Client: The target is a lipocalin family protein from Flavobacteriaceae.

Target sequence: MKNLILLILTSFLLISCDNDDNPSEELSNDPVIGKWVQIARAFNGENDENLDECELMETIEFKSNNIVLEEDYDPDFLYPDDTSSFEYDGCKLSKVLEYTWTKNENAYQFSLDGETAEPIITFENGNLKITFEEIYNGVKLTDSRTFRKIE

Starting minibinder: MKEYRKLFKVLLKLAKYIRGPALRRFLKLIMKIAKKLIKNPGDKELRKELIELAEIFAPVMSQFVEDTFPDNPELPRIFEEFKEIVKKLKQ

Consultant: All structures and outcomes here come from computer prediction and may not reflect real binding.

Client: The first step is F8E, where the binder's Phe8, in helix 1, grazes target Phe77. Is this variant worse at binding?

Consultant: Yes, it is predicted to be worse. Glu8 only brushes target Tyr79, and the binder shifts, parting its Arg5 from target Phe86. A charge may suit this aromatic patch poorly.

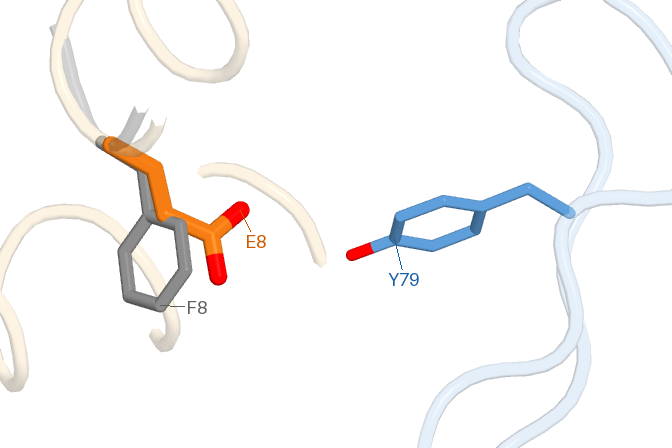
F8E near target Tyr79, with the old binder overlaid on the new pose; the old side chain is gray, the new orange and the target blue. The close-ups each come from a single predicted structure, whose polar contacts are dashed; the text follows the consensus of the predictions, so the two can differ.

Client: Binder Arg5 rests on target Phe86, while Lys28, in helix 2, has no steady partner. How would R5A+K28A change engagement?

Consultant: It greatly weakens predicted engagement, leaving no reliable placement. Shortening either side chain could be responsible.

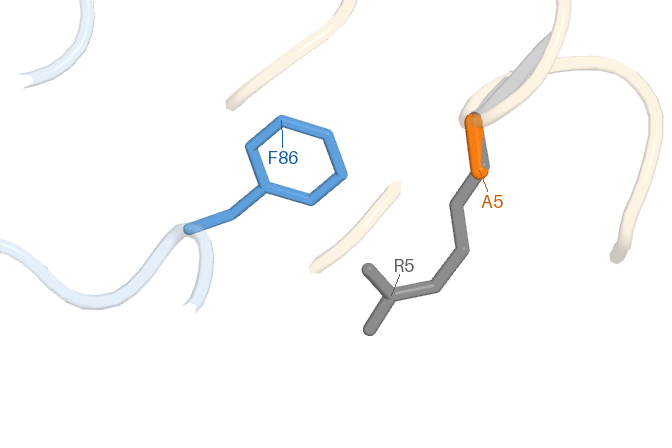
R5A overlaid on the earlier pose, beside target Phe86.

Client: Binder Ala22, in helix 2, touches target Glu134, Leu141 and Thr142, and makes a backbone hydrogen bond to Glu134. Suppose A22W+K28V were introduced?

Consultant: Binding would probably weaken sharply, and the position is again uncertain. Tryptophan may be too bulky here, but the Lys28 edit confounds that reading.

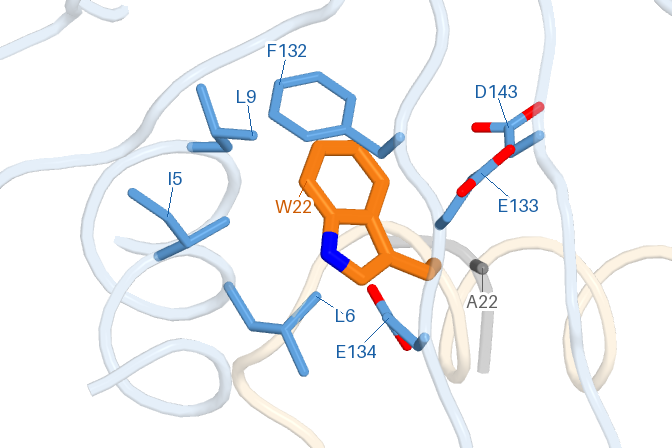
A22W overlaid on the earlier pose, near target Phe132, Glu133, Glu134 and Asp143.

Client: Binder Arg25, also in helix 2, forms salt bridges with target Asp48 and Glu55, and lies against Asp143 and the like-charged Arg41. Briefly: A22L+R25Q and binding?

Consultant: Little predicted effect. The binder shifts, Leu22 lies along target Phe132 to Glu134, and Gln25 makes a backbone hydrogen bond with target Arg41. New salt bridges from binder Arg24 may offset the lost ones.

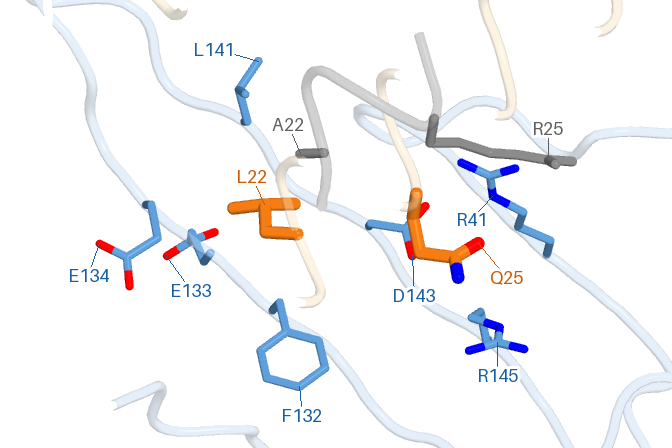
A22L+R25Q among target Arg41, Phe132, Glu134, Leu141 and Asp143.

Client: Binder Pro21, at the start of helix 2, sits on target Phe132. Does the binder bind better with P21F+K28E?

Consultant: No, far worse in the prediction. Phe21 reaches target Phe110 and Leu112, while Glu28 pairs with target Lys95 but nears the acidic Asp72. Binder Leu23 loses its backbone bond to target Glu134 as the pose moves. Either edit might cause that displacement.

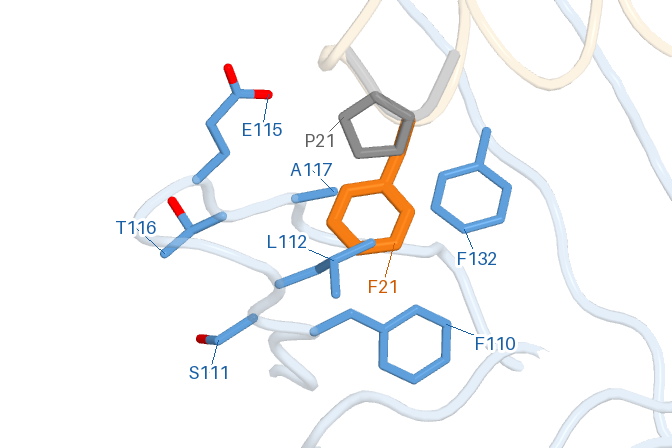
P21F near target Phe110, Leu112 and Phe132, with the old binder overlaid on the new pose.

Client: Binder Phe26, in helix 2, contacts target Phe43 and Leu141. Is F26V worse than the incumbent, still the starting design?

Consultant: Yes, its modelled binding is worse. Val26 keeps target Phe43 but loses Leu141, probably being too short to span this hydrophobic patch.

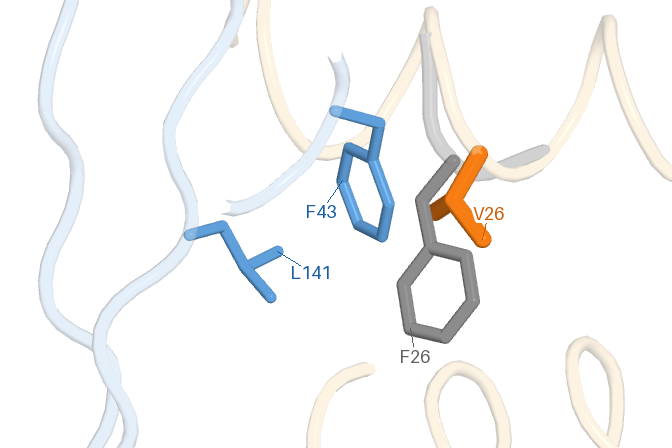
F26V beside target Phe43 and Leu141.

Client: Farther along helix 2, binder Lys35 leans on target Phe77. How would K35Y change engagement?

Consultant: It strengthens predicted engagement greatly and becomes the incumbent. Tyr35 nestles against target Phe77 and Phe86 and hydrogen-bonds to the Phe86 backbone, while binder Lys39 gains a salt bridge with target Glu87. A ring with a hydroxyl seems well matched to aromatic neighbours and an accessible backbone.

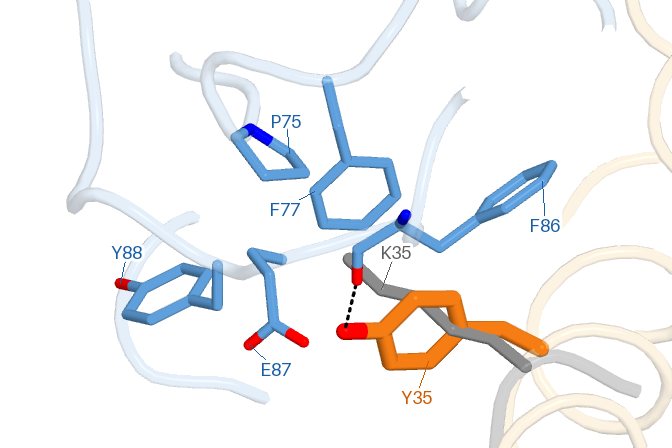
K35Y among target Phe77, Phe86, Glu87 and Tyr88.

Client: Binder Arg25 now touches target Phe43 as well as its earlier partners. Suppose R25A were introduced?

Consultant: Probably little change in binding. Ala25 still touches target Phe43 and Asp143. Losing the salt bridges may be balanced by relieving repulsion from target Arg41.

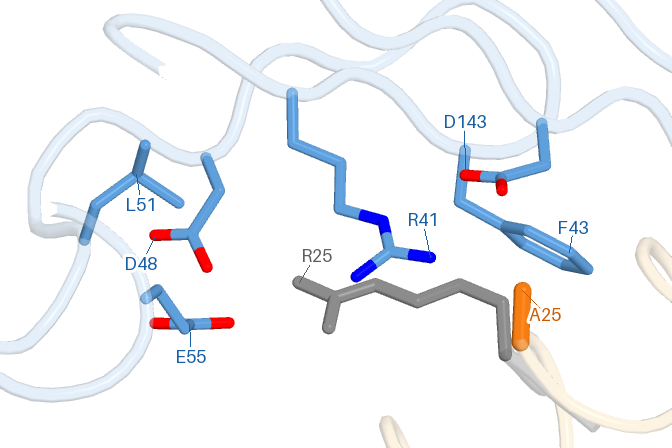
R25A with target Arg41, Phe43, Asp48, Glu55 and Asp143.

Client: Binder Tyr35 holds target Phe77 and Phe86, and Pro59, in helix 3, skims target Asn137. Briefly: Y35K+P59S and binding?

Consultant: No clear effect is predicted, so Tyr35 stays. Lys35 only grazes target Phe77, while binder Ser59 and Ser62 hydrogen-bond with target Asn137. Gains there may compensate for the missing ring.

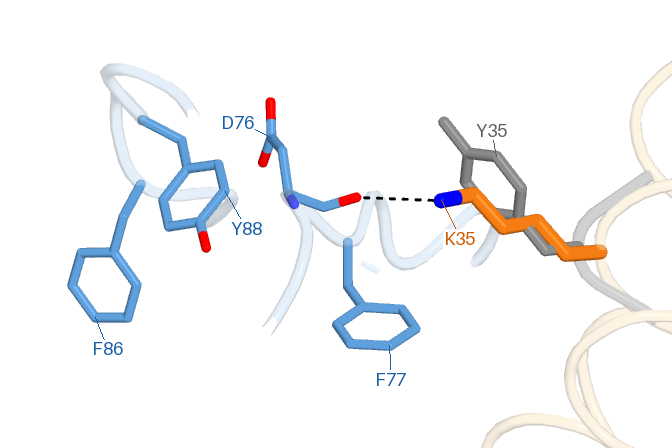
Y35K near target Asp76, Phe77, Phe86 and Tyr88.

Client: Gly20, in the binder's loop before helix 2, lightly touches target Glu134 and Tyr136, and binder Phe26 spans target Phe43 and Leu141. Is binding better with G20K+F26L?

Consultant: Yes, it is predicted to be better, and both edits join Tyr35 in the incumbent. Leu26 keeps both partners, and Lys20 makes only glancing contact. Binder Arg19 gains a salt bridge with target Asp113, and binder Phe8 and Leu12 reach target Pro80. The binder may sit more snugly, but neither edit can be credited alone.

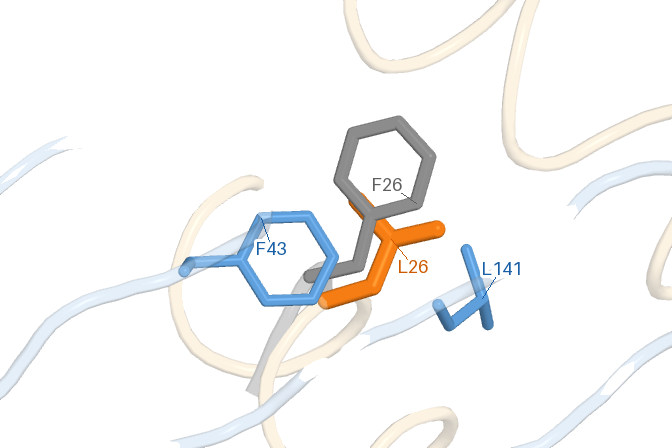
F26L beside target Phe43 and Leu141.

Client: With binder Leu26 touching target Phe43 and Leu141, is L26V worse than the incumbent?

Consultant: Yes, the prediction is worse. Valine again reaches target Phe43 but misses Leu141, suggesting that this position needs hydrophobic reach, which leucine and phenylalanine both supply.

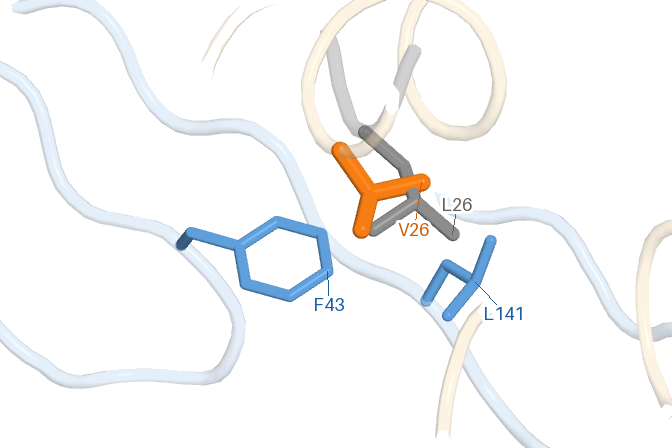
L26V beside target Phe43 and Leu141.

Client: Arg19, in the binder's loop, pairs with target Asp113. How would R19D change engagement?

Consultant: It leaves predicted engagement about the same. Asp19 finds no lasting partner, but binder Lys20 pairs with target Glu115, perhaps substituting for the lost salt bridge.

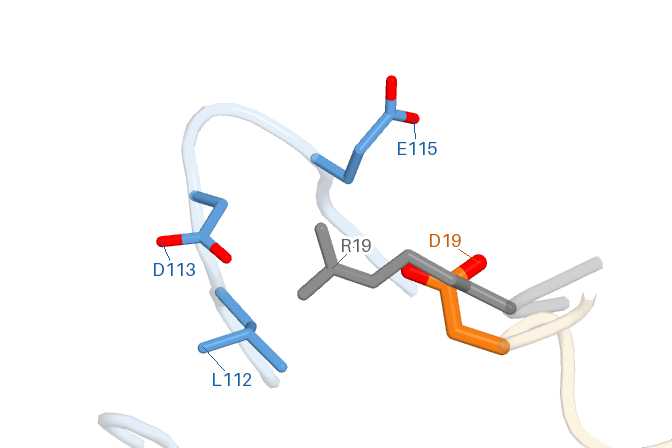
R19D near target Leu112, Asp113 and Glu115.

Client: At opposite ends of helix 2, binder Pro21 meets target Phe132 and binder Ile38 meets target Phe86. Suppose P21L+I38V were introduced?

Consultant: Binding would probably weaken a great deal. Leu21 keeps target Phe132 and adds a backbone bond to Glu134, while Val38 loses Phe86. That loss could matter, as could removing proline's rigidity; the step cannot separate them.

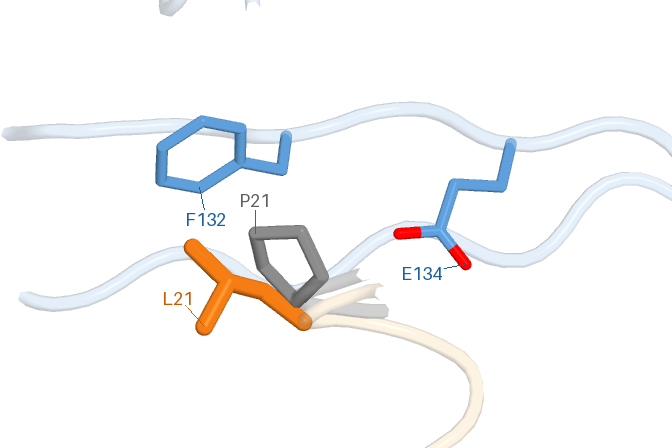
P21L beside target Phe132 and Glu134.

Client: Binder Tyr35 still lies against target Phe77 and Phe86. Briefly: Y35K by itself and binding?

Consultant: It impairs predicted binding. Lys35 keeps the contact and backbone bond with target Phe86 but loses Phe77, and binder Phe8 leaves target Leu78 and Pro80. Tyrosine's advantage seems to lie in engaging both rings, though the earlier pairing with P59S showed no clear penalty.

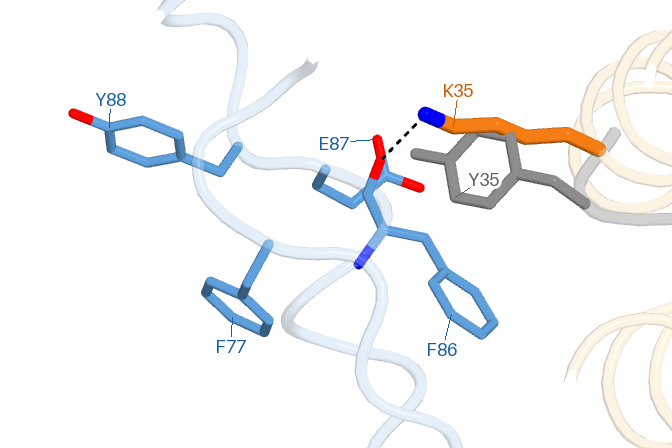
Y35K among target Phe77, Phe86, Glu87 and Tyr88.

Client: Binder Ile56, in helix 3, just reaches target Val139 and Leu141. Is binding better with I56M?

Consultant: No, it is predicted to be about the same. Met56 reaches target Phe43, but binder Phe8 loses target Pro80 and binder Lys28 loses a salt bridge with target Glu58. The changes may cancel.

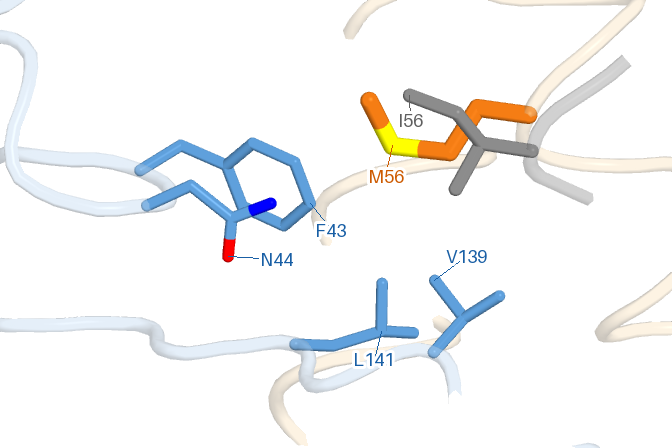
I56M near target Phe43, Asn44, Val139 and Leu141.

Client: Binder Gln63, in helix 3, touches target Tyr136 and Asn137 and hydrogen-bonds to the Asn137 backbone. Is Q63Y worse than the incumbent?

Consultant: No, it is roughly equivalent in the prediction. Tyr63 keeps both neighbours without the hydrogen bond, so covering that surface may be enough.

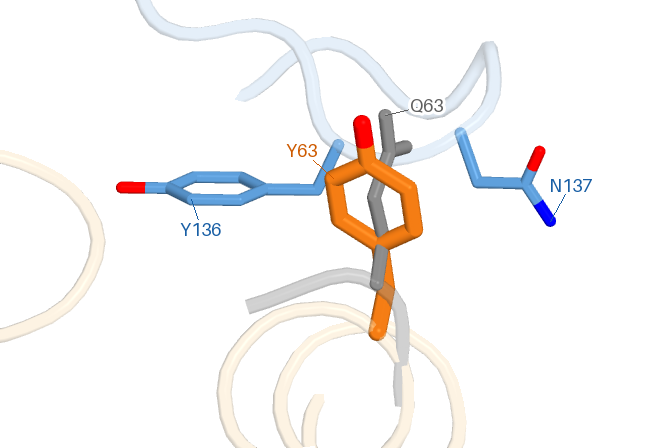
Q63Y beside target Tyr136 and Asn137.

Client: Back in helix 1, binder Arg5 rests on target Phe86. How would R5L change engagement?

Consultant: It leaves modelled engagement essentially unchanged. Leu5 also contacts target Phe86, suggesting that arginine contributes its hydrocarbon stem more than its charge.

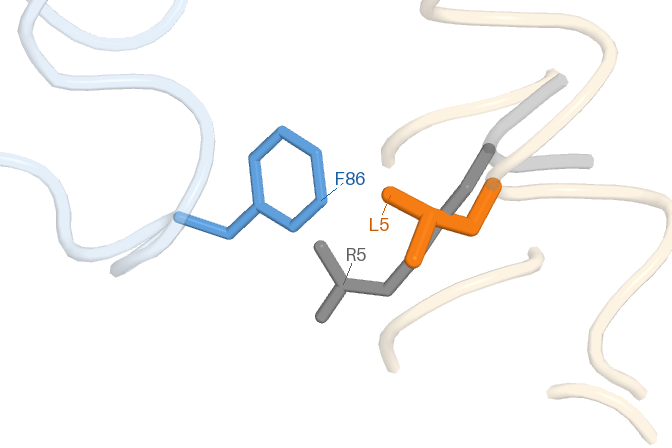
R5L beside target Phe86.

Client: Which design is best overall, and what does this target want?

Consultant: The incumbent carrying G20K+F26L+K35Y, with a confidently modelled interface and far better predicted binding than the start.

Final sequence: MKEYRKLFKVLLKLAKYIRKPALRRLLKLIMKIAYKLIKNPGDKELRKELIELAEIFAPVMSQFVEDTFPDNPELPRIFEEFKEIVKKLKQ

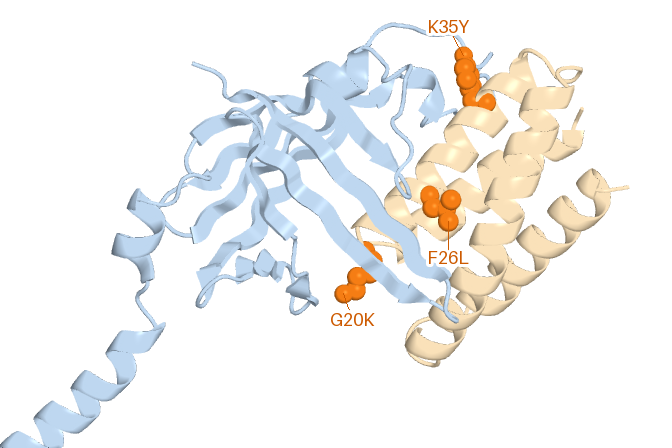
The final complex, with the target pale blue, the binder pale orange and side chains that differ from the start as orange spheres.

Consultant: The predictions favor a binder whose helix 2 links two hydrophobic patches. At one, binder position 35 is best served by tyrosine against target Phe77 and Phe86, supported by Phe8, Ile38 and a long or hydrophobic residue at 5. At the other, position 26 needs a hydrophobe long enough to reach both target Phe43 and Leu141. Nearby, binder Ala22 and Leu23 make backbone bonds to target Glu134, and binder Val60 and Gln63 cover target Tyr136.

Binder Lys28 and Lys32 complement acidic target residues, though the salt bridges from Arg19 and Arg25 appear dispensable, and positions 56 and 63 tolerate the swaps tried. The predictions argue against glutamate at 8, valine at 26 and a lone return to lysine at 35. They also favor caution over tryptophan at 22, shortening Ile38 and replacing Pro21 or Lys28: each such variant fares far worse, though always with a second edit that could share the blame.